A nanobody against a Sphingomonas response regulator

The starting design is a 126-residue nanobody that sits on a Sphingomonas response regulator, with CDR2 against a helix and CDR3 reaching across that helix and a neighboring loop.

Target sequence: MRNGYGNTILVVDDEERIRSIIGEHLDECGFKTVLACNGDDALLLVKKCPEIDLIITDVKMPGILNGFDFIESALASRPTLRTIIMSGFTDEAETRRHVAQRFLIKPFTMSYLENEVYGLLEIDS

Starting nanobody: QVQLVESGGGLVQAGGSLRLSCAVSGRTFSVKDMGWFRQAPGKEREFVAGIYLSIGMTYVADSAKGRFTISRDNAKNSVYLQMDSLKPEDTALYYCAARNDRVVDEAERPELFDYWGQGTQVTVSS

In silico complex, binder last:
């Protein structure tokens, strides 16, 4: 049985390959996924789609908002969102890691990401 | 377990082509990603190309971009590396590798692969 049924996840990353592998894996888990290429479009989706339960975002993206800025803005609008940031190892990322509920240092496996999603959504795995 | 067996290596003149095959056996349904690596004498093993099996999306090292193509045949549980416009610098032992879990970022790192073949030699003469 798919454990993610009934939950919608927003995935934000400017790299199509990364969006595709995360989206495919989460779909295999039973989640509905919404994809965005940048923080500005992602914020519009948060406003338009109240069914979004959890956000997964990269830090570095083209446009005005990086992933930290996007998460802060999304939470200001909807404080109940569950939040995951994906980042490479940098000093900036370490100082701002608290912005999201989970902070995943690349590289990581999809199984690791899946377990963090289940934990945030309180889904038995 | 998963077993990988490479074939198709050999001697070829510069400018020529070769097609490598990697046959996958054992628990094939558990394999998520596959890739090709190569190792020339005195050098470290380096990434050549990879494929996410379920979605068919590929990624290729800069040194091979435009010349090498990775592909799959799920019915035969096989992955291929088509190598065109070969150069003497491509001379190496070529390995097939696999893993049971997709990796976000740095997918080309050899330590992130679980299974390896024995390798097939490619020699490109000038």
């Amino acid at each position: 049985m798919r454990n993610g049924y009934g939950n919608t996840i927003l995935v934000v990353d400017d790299e199509e390959r990364i969006r595709s592998i995360i989206g495919e894996h989460l779909d295999e888990c039973g989640f509905k996924t919404v994809l965005a290429c940048n923080g500005d479009d992602a914020l519009l989706l948060v406003k338009k789609c109240p069914e979004i339960d959890l956000i997964i975002t990269d830090v570095k993206m083209p446009g005005i908002l990086n992933g930290f800025d996007f998460i802060e803005s999304a939470l200001a609008s909807r404080p109940t969102l569950r939040t995951i940031i994906m980042s490479g190892f940098t000093d900036e990322a370490e100082t701002r890691r608290h912005v999201a509920q989970r902070f995943l240092i690349k590289p990581f496996t999809m199984s690791y990401l899946e377990n963090e999603v289940y934990g945030l959504l309180e889904i038995d795995s | 377990q998963v077993q990988l067996v490479e074939s198709g290596g050999g001697l070829v003149q510069a400018g020529g082509s070769l097609r490598l095959s990697c046959a996958v056996s054992g628990r094939t349904f558990s394999v998520k990603d596959m890739g090709w690596f190569r190792q020339a004498p005195g050098k470290e093993r380096e990434f050549v190309a990879g494929i996410y099996l379920s979605i068919g999306m590929t990624y290729v090292a800069d040194s091979a971009k435009g010349r090498f193509t990775i592909s799959r045949d799920n019915a035969k549980n096989s992955v291929y590396l088509q190598m065109d416009s070969l150069k003497p610098e491509d001379t190496a032992l070529y390995y097939c590798a696999a893993r049971n879990d997709r990796v976000v970022d740095e997918a080309e790192r050899p330590e992130l692969f679980d299974y390896w073949g024995q390798g097939t030699q490619v020699t490109v003469s000038s």

All structures and binding outcomes here come from computation, not experiment. Numbering runs sequentially along each chain rather than following an antibody scheme.

In CDR2, Y52, I55, M57 and Y59 together cover target R17, S20, I21 and E24. In CDR3, D101 hydrogen-bonds to target T109 and S111, while R102 and V104 pair their backbones with those of target M110 and F108. Each variant is compared with the parent sequence, meaning the best design so far.

The first variant changes M to D at position 57 and D to N at position 101. M57 rests on target R17 and S20, and D101 bonds to target T109 and S111. The pair is predicted to bind worse. D57 trades packing for a salt bridge to R17, and N101 loses the T109 hydrogen bond. The new charge pair apparently cannot cover these losses.

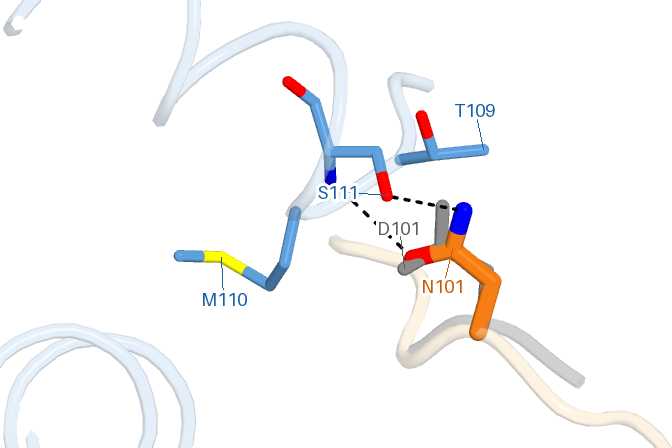
D to N at position 101, with the old side chain gray, the new one orange, and target T109, M110 and S111 blue. Here and below, any dashes link polar atoms that lie close in one sampled model; the description keeps to bonds found in a majority of the models.

Next come Y to K at position 59 and R to E at position 109. Y59 lies against target R17, while the binder's R109 grazes target P107. Predicted affinity falls. K59 puts a positive charge beside R17, a plausible source of repulsion, and E109 finds no lasting partner.

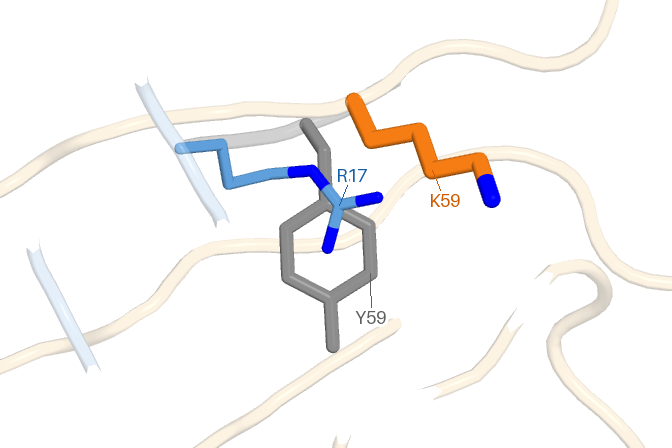
Y to K at position 59, beside target R17.

Another variant has I to L at position 55 and E to G at position 106. I55 contacts target S20 and E24, and E106 contacts target P107. This is predicted to bind better and becomes the parent sequence. L55 also reaches target I21, which may improve hydrophobic burial. G106 hardly meets P107, but the binder's R109 now packs there, and its S54 and R102 gain polar contacts with target E24.

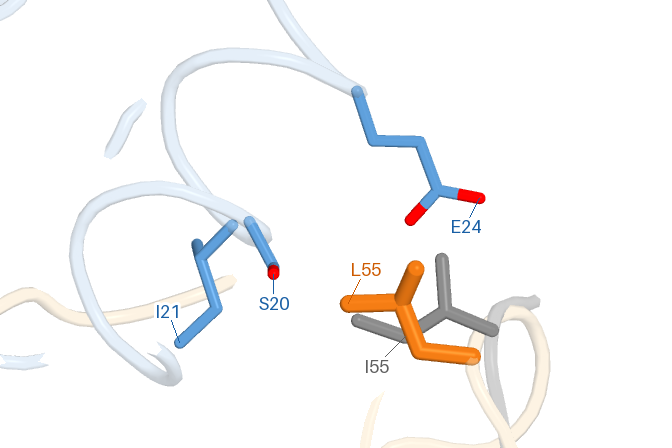
I to L at position 55, with target S20, I21 and E24.

G to S at position 106 is then paired with R to V at position 109. G106 only brushes target P107, whereas R109 leans on it. The change is computed to be unfavorable. S106 picks up the proline while V109 loses it, so serine may be a poor replacement for arginine's long aliphatic stem.

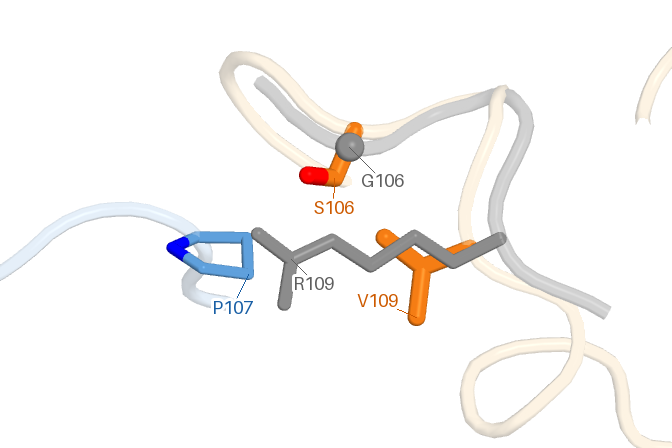
G to S at position 106 and R to V at position 109, near target P107.

L to M at position 55 and Y to N at position 59 alter the leucine covering target S20, I21 and E24 and the tyrosine on target R17. Predicted affinity is about unchanged, and the parent sequence stays. M55 keeps leucine's partners, as suits another flexible hydrophobe, while N59 scarcely reaches R17.

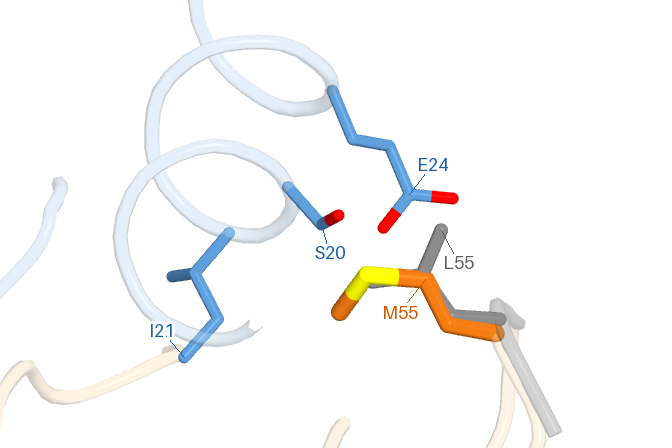
L to M at position 55, with target S20, I21 and E24.

The next variant combines D to T at position 101, V to E at position 103 and V to W at position 104. D101 bonds to target T109 and S111, V103 skims target I21 and the loop, and V104 nestles among target I18, I22, K106 and F108. Predicted affinity falls sharply. The model finds no reliable placement, so new contacts are unknown. Tryptophan may be too large for valine's site, but any of these substitutions could contribute.

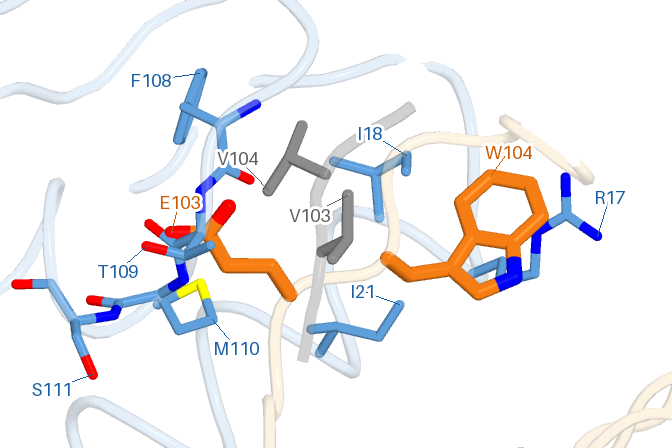
V to W at position 104 and V to E at position 103, overlaid on the parent's pose near target I18, I21, F108 and M110.

Y to L at position 59 and G to V at position 106 replace the ring on target R17 and the glycine at the edge of target P107. They are predicted to diminish binding. L59 only grazes R17, and V106 makes no stable contact. Lost packing or reduced loop flexibility could be responsible.

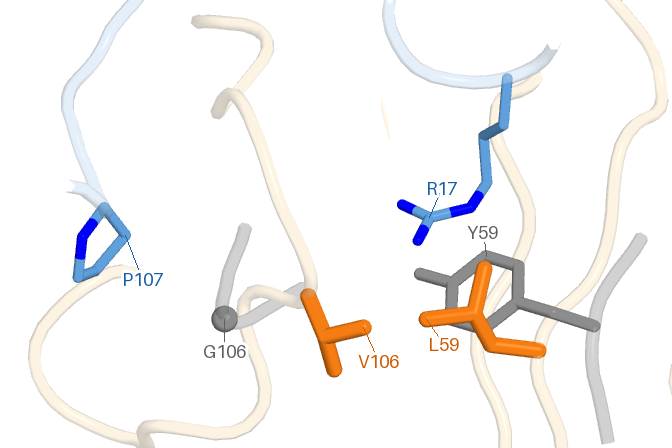
Y to L at position 59 and G to V at position 106, with target R17 and P107.

S to T at position 54 comes with R to N at position 102. S54 hydrogen-bonds to target E24. R102 packs against target I21 and M110, forms salt bridges with E24 and E28, and hydrogen-bonds to H25. Predicted affinity rises, and both substitutions carry forward. T54 packs against E24, while N102 keeps only the backbone bond to M110. Those losses do not explain a gain, though compensation is possible: binder K32 takes over the E28 salt bridge, and V104 reaches M110.

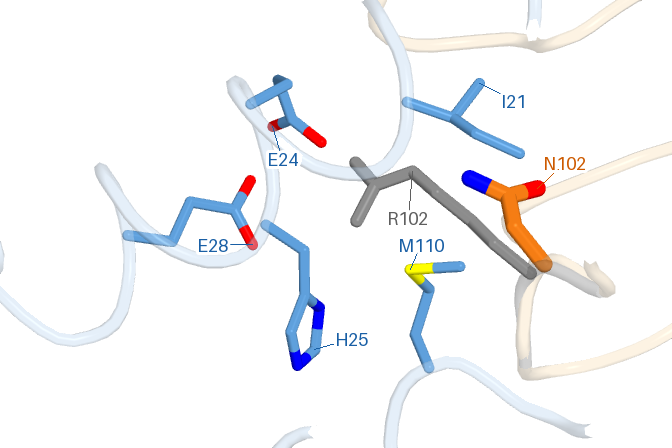
R to N at position 102, with target I21, E24, H25, E28 and M110.

Then come T to R at position 54, Y to L at position 59 and V to A at position 104. T54 touches target E24, Y59 touches target R17, and V104 fills the site around target I18, I22, F108 and M110. The variant is predicted to bind worse. R54 gains salt bridges to target E24 and E28, and L59 still meets R17, but A104 retains only F108. Lost hydrophobic packing probably outweighs the added charge pairs.

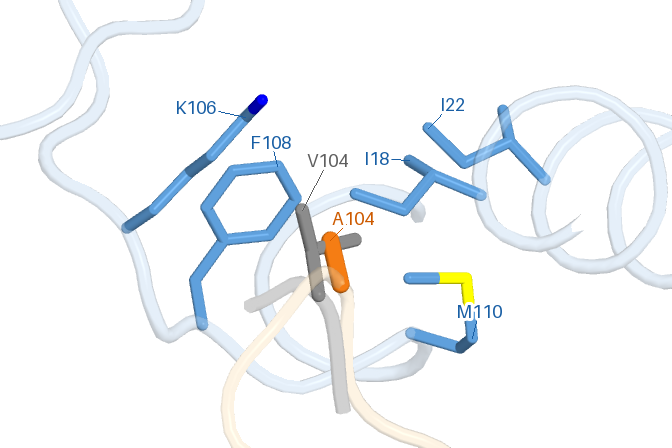
V to A at position 104, with target I18, I22, K106, F108 and M110.

The following variant carries M to L at position 57, N to Y at position 102 and L to Y at position 112. M57 lies on target E16, R17 and S20, N102 holds the backbone of target M110, and L112 rests on target P107. The combination is computed to be favorable and becomes the parent sequence. L57 keeps R17 and Y112 keeps P107. Y102 preserves the backbone bond and spreads over target I18, I21 and M110, while binder Y52 gains a hydrogen bond to target E24. The ring at 102 plausibly suits this nonpolar patch, although V104 loses target I18 and I22 and no substitution is isolated.

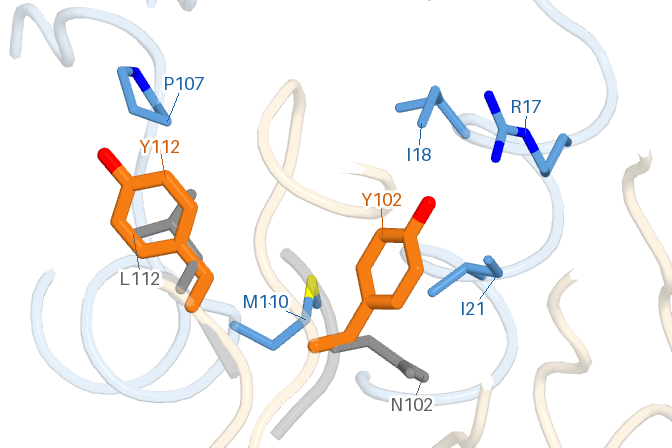
N to Y at position 102 and L to Y at position 112, with target I18, I21, P107 and M110.

K to S at position 32, Y to S at position 102 and Y to L at position 112 follow. K32 pairs with target E28, Y102 covers the nonpolar patch, and Y112 meets target P107. This is predicted to bind far worse. S32 loses the salt bridge, S102 retains only target M110, and L112 stays on P107. Giving up the charge pair and the helix packing together is a likely cause.

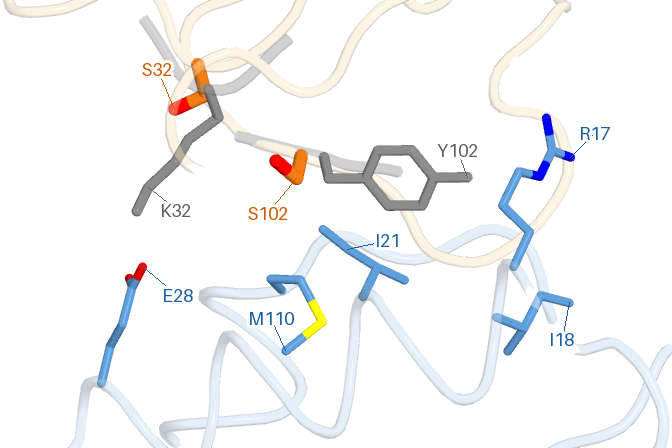
Y to S at position 102 and K to S at position 32, with target I18, I21, E28 and M110.

V to T at position 103 is joined by D to T at position 105. V103 lightly touches the target loop, and D105 lies against target K106 and P107, close to the like-charged E15. The pair is computed to be strongly unfavorable. T103 sits much as valine does, and T105 keeps only K106. These local changes explain little, especially with a possible repulsion removed, but binder K32, Y52 and T54 also lose contacts with the target helix.

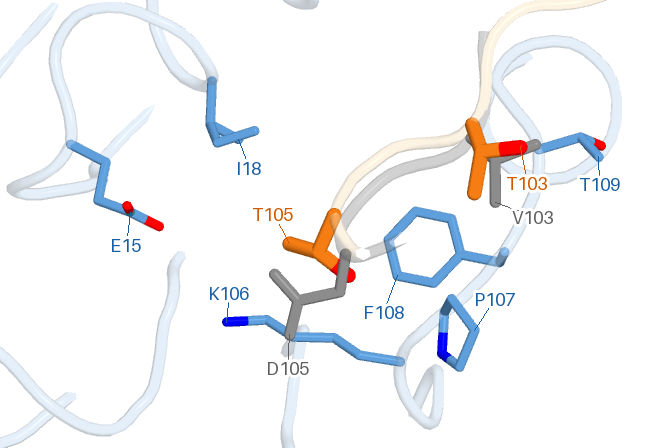
D to T at position 105 and V to T at position 103, with target E15, K106, P107 and F108.

Y to K at position 52 accompanies D to N at position 101. Y52 touches target I21 and bonds to E24, while D101 bonds to target S111 and the backbone of M110. Predicted affinity falls steeply. K52 keeps I21 but not E24, and binder K32 loses its salt bridge. N101 retains the hydrogen bonds, though a neutral amide may accept them more weakly than a carboxylate.

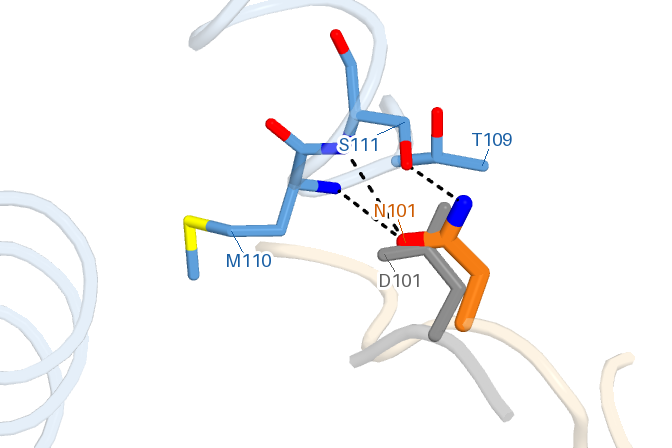
D to N at position 101, with target T109, M110 and S111.

Another combination is D to T at position 101, G to K at position 106 and Y to F at position 112. D101 bonds to target M110 and S111, while G106 brushes target P107 and Y112 rests on it. This is predicted to diminish binding greatly. K106 and F112 both contact P107, but T101 merely packs against target T109. Its missing hydrogen bonds are the likeliest reason.

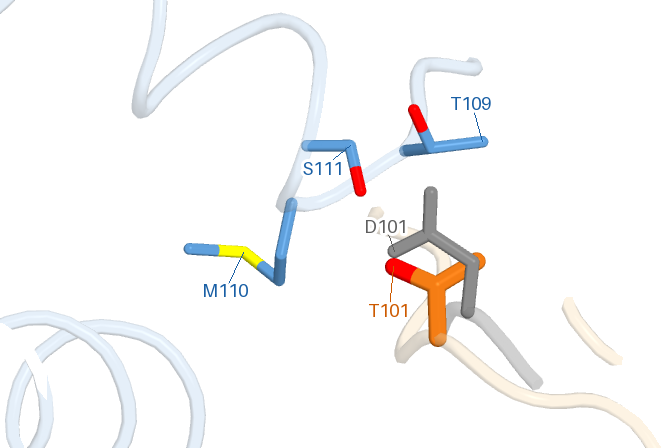
D to T at position 101, with target T109, M110 and S111.

Y to F at position 52, Y to W at position 59 and V to D at position 103 are tried together. Y52 engages target I21 and E24, Y59 lies on target R17, and V103 skirts the target loop. The variant is predicted to bind much worse. No dependable complex emerges, so contacts cannot explain it. Removing a bonding hydroxyl or placing charge beside the backbone pairing might each be costly.

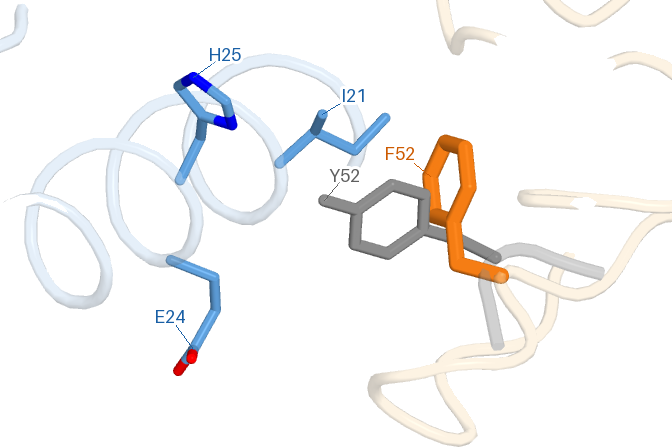
Y to F at position 52, with target I21, E24 and H25.

The best design, predicted to bind far better than the start, carries T54, L55, L57, Y102, G106 and Y112, and its interface is modelled with confidence.

Final nanobody: QVQLVESGGGLVQAGGSLRLSCAVSGRTFSVKDMGWFRQAPGKEREFVAGIYLTLGLTYVADSAKGRFTISRDNAKNSVYLQMDSLKPEDTALYYCAARNDYVVDGAERPEYFDYWGQGTQVTVSS

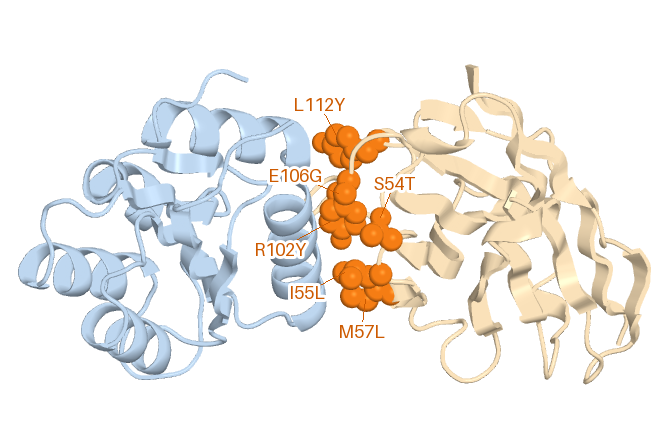
The final complex, with the target pale blue, the binder pale orange, and side chains that differ from the start as orange spheres.

The predictions favor a CDR3 that pairs its backbone with target F108 and M110. They prefer aspartate at 101 to accept hydrogen bonds around target S111, tyrosine at 102 over target I18, I21 and M110, and a medium-sized hydrophobe, valine, at 104. V103, D105, G106 and Y112 accompany these along the target loop. Against the helix, they favor nonpolar side chains at 55 and 57, Y59 on target R17, Y52 and T54 at target E24, and K32 opposite target E28.

Because substitutions always come in groups, each preference is an inference. Within that limit, the predictions argue against replacing D101, shrinking or greatly enlarging V104, placing an acid at 103, putting positive charge beside target R17, or trading hydrophobic packing for extra salt bridges.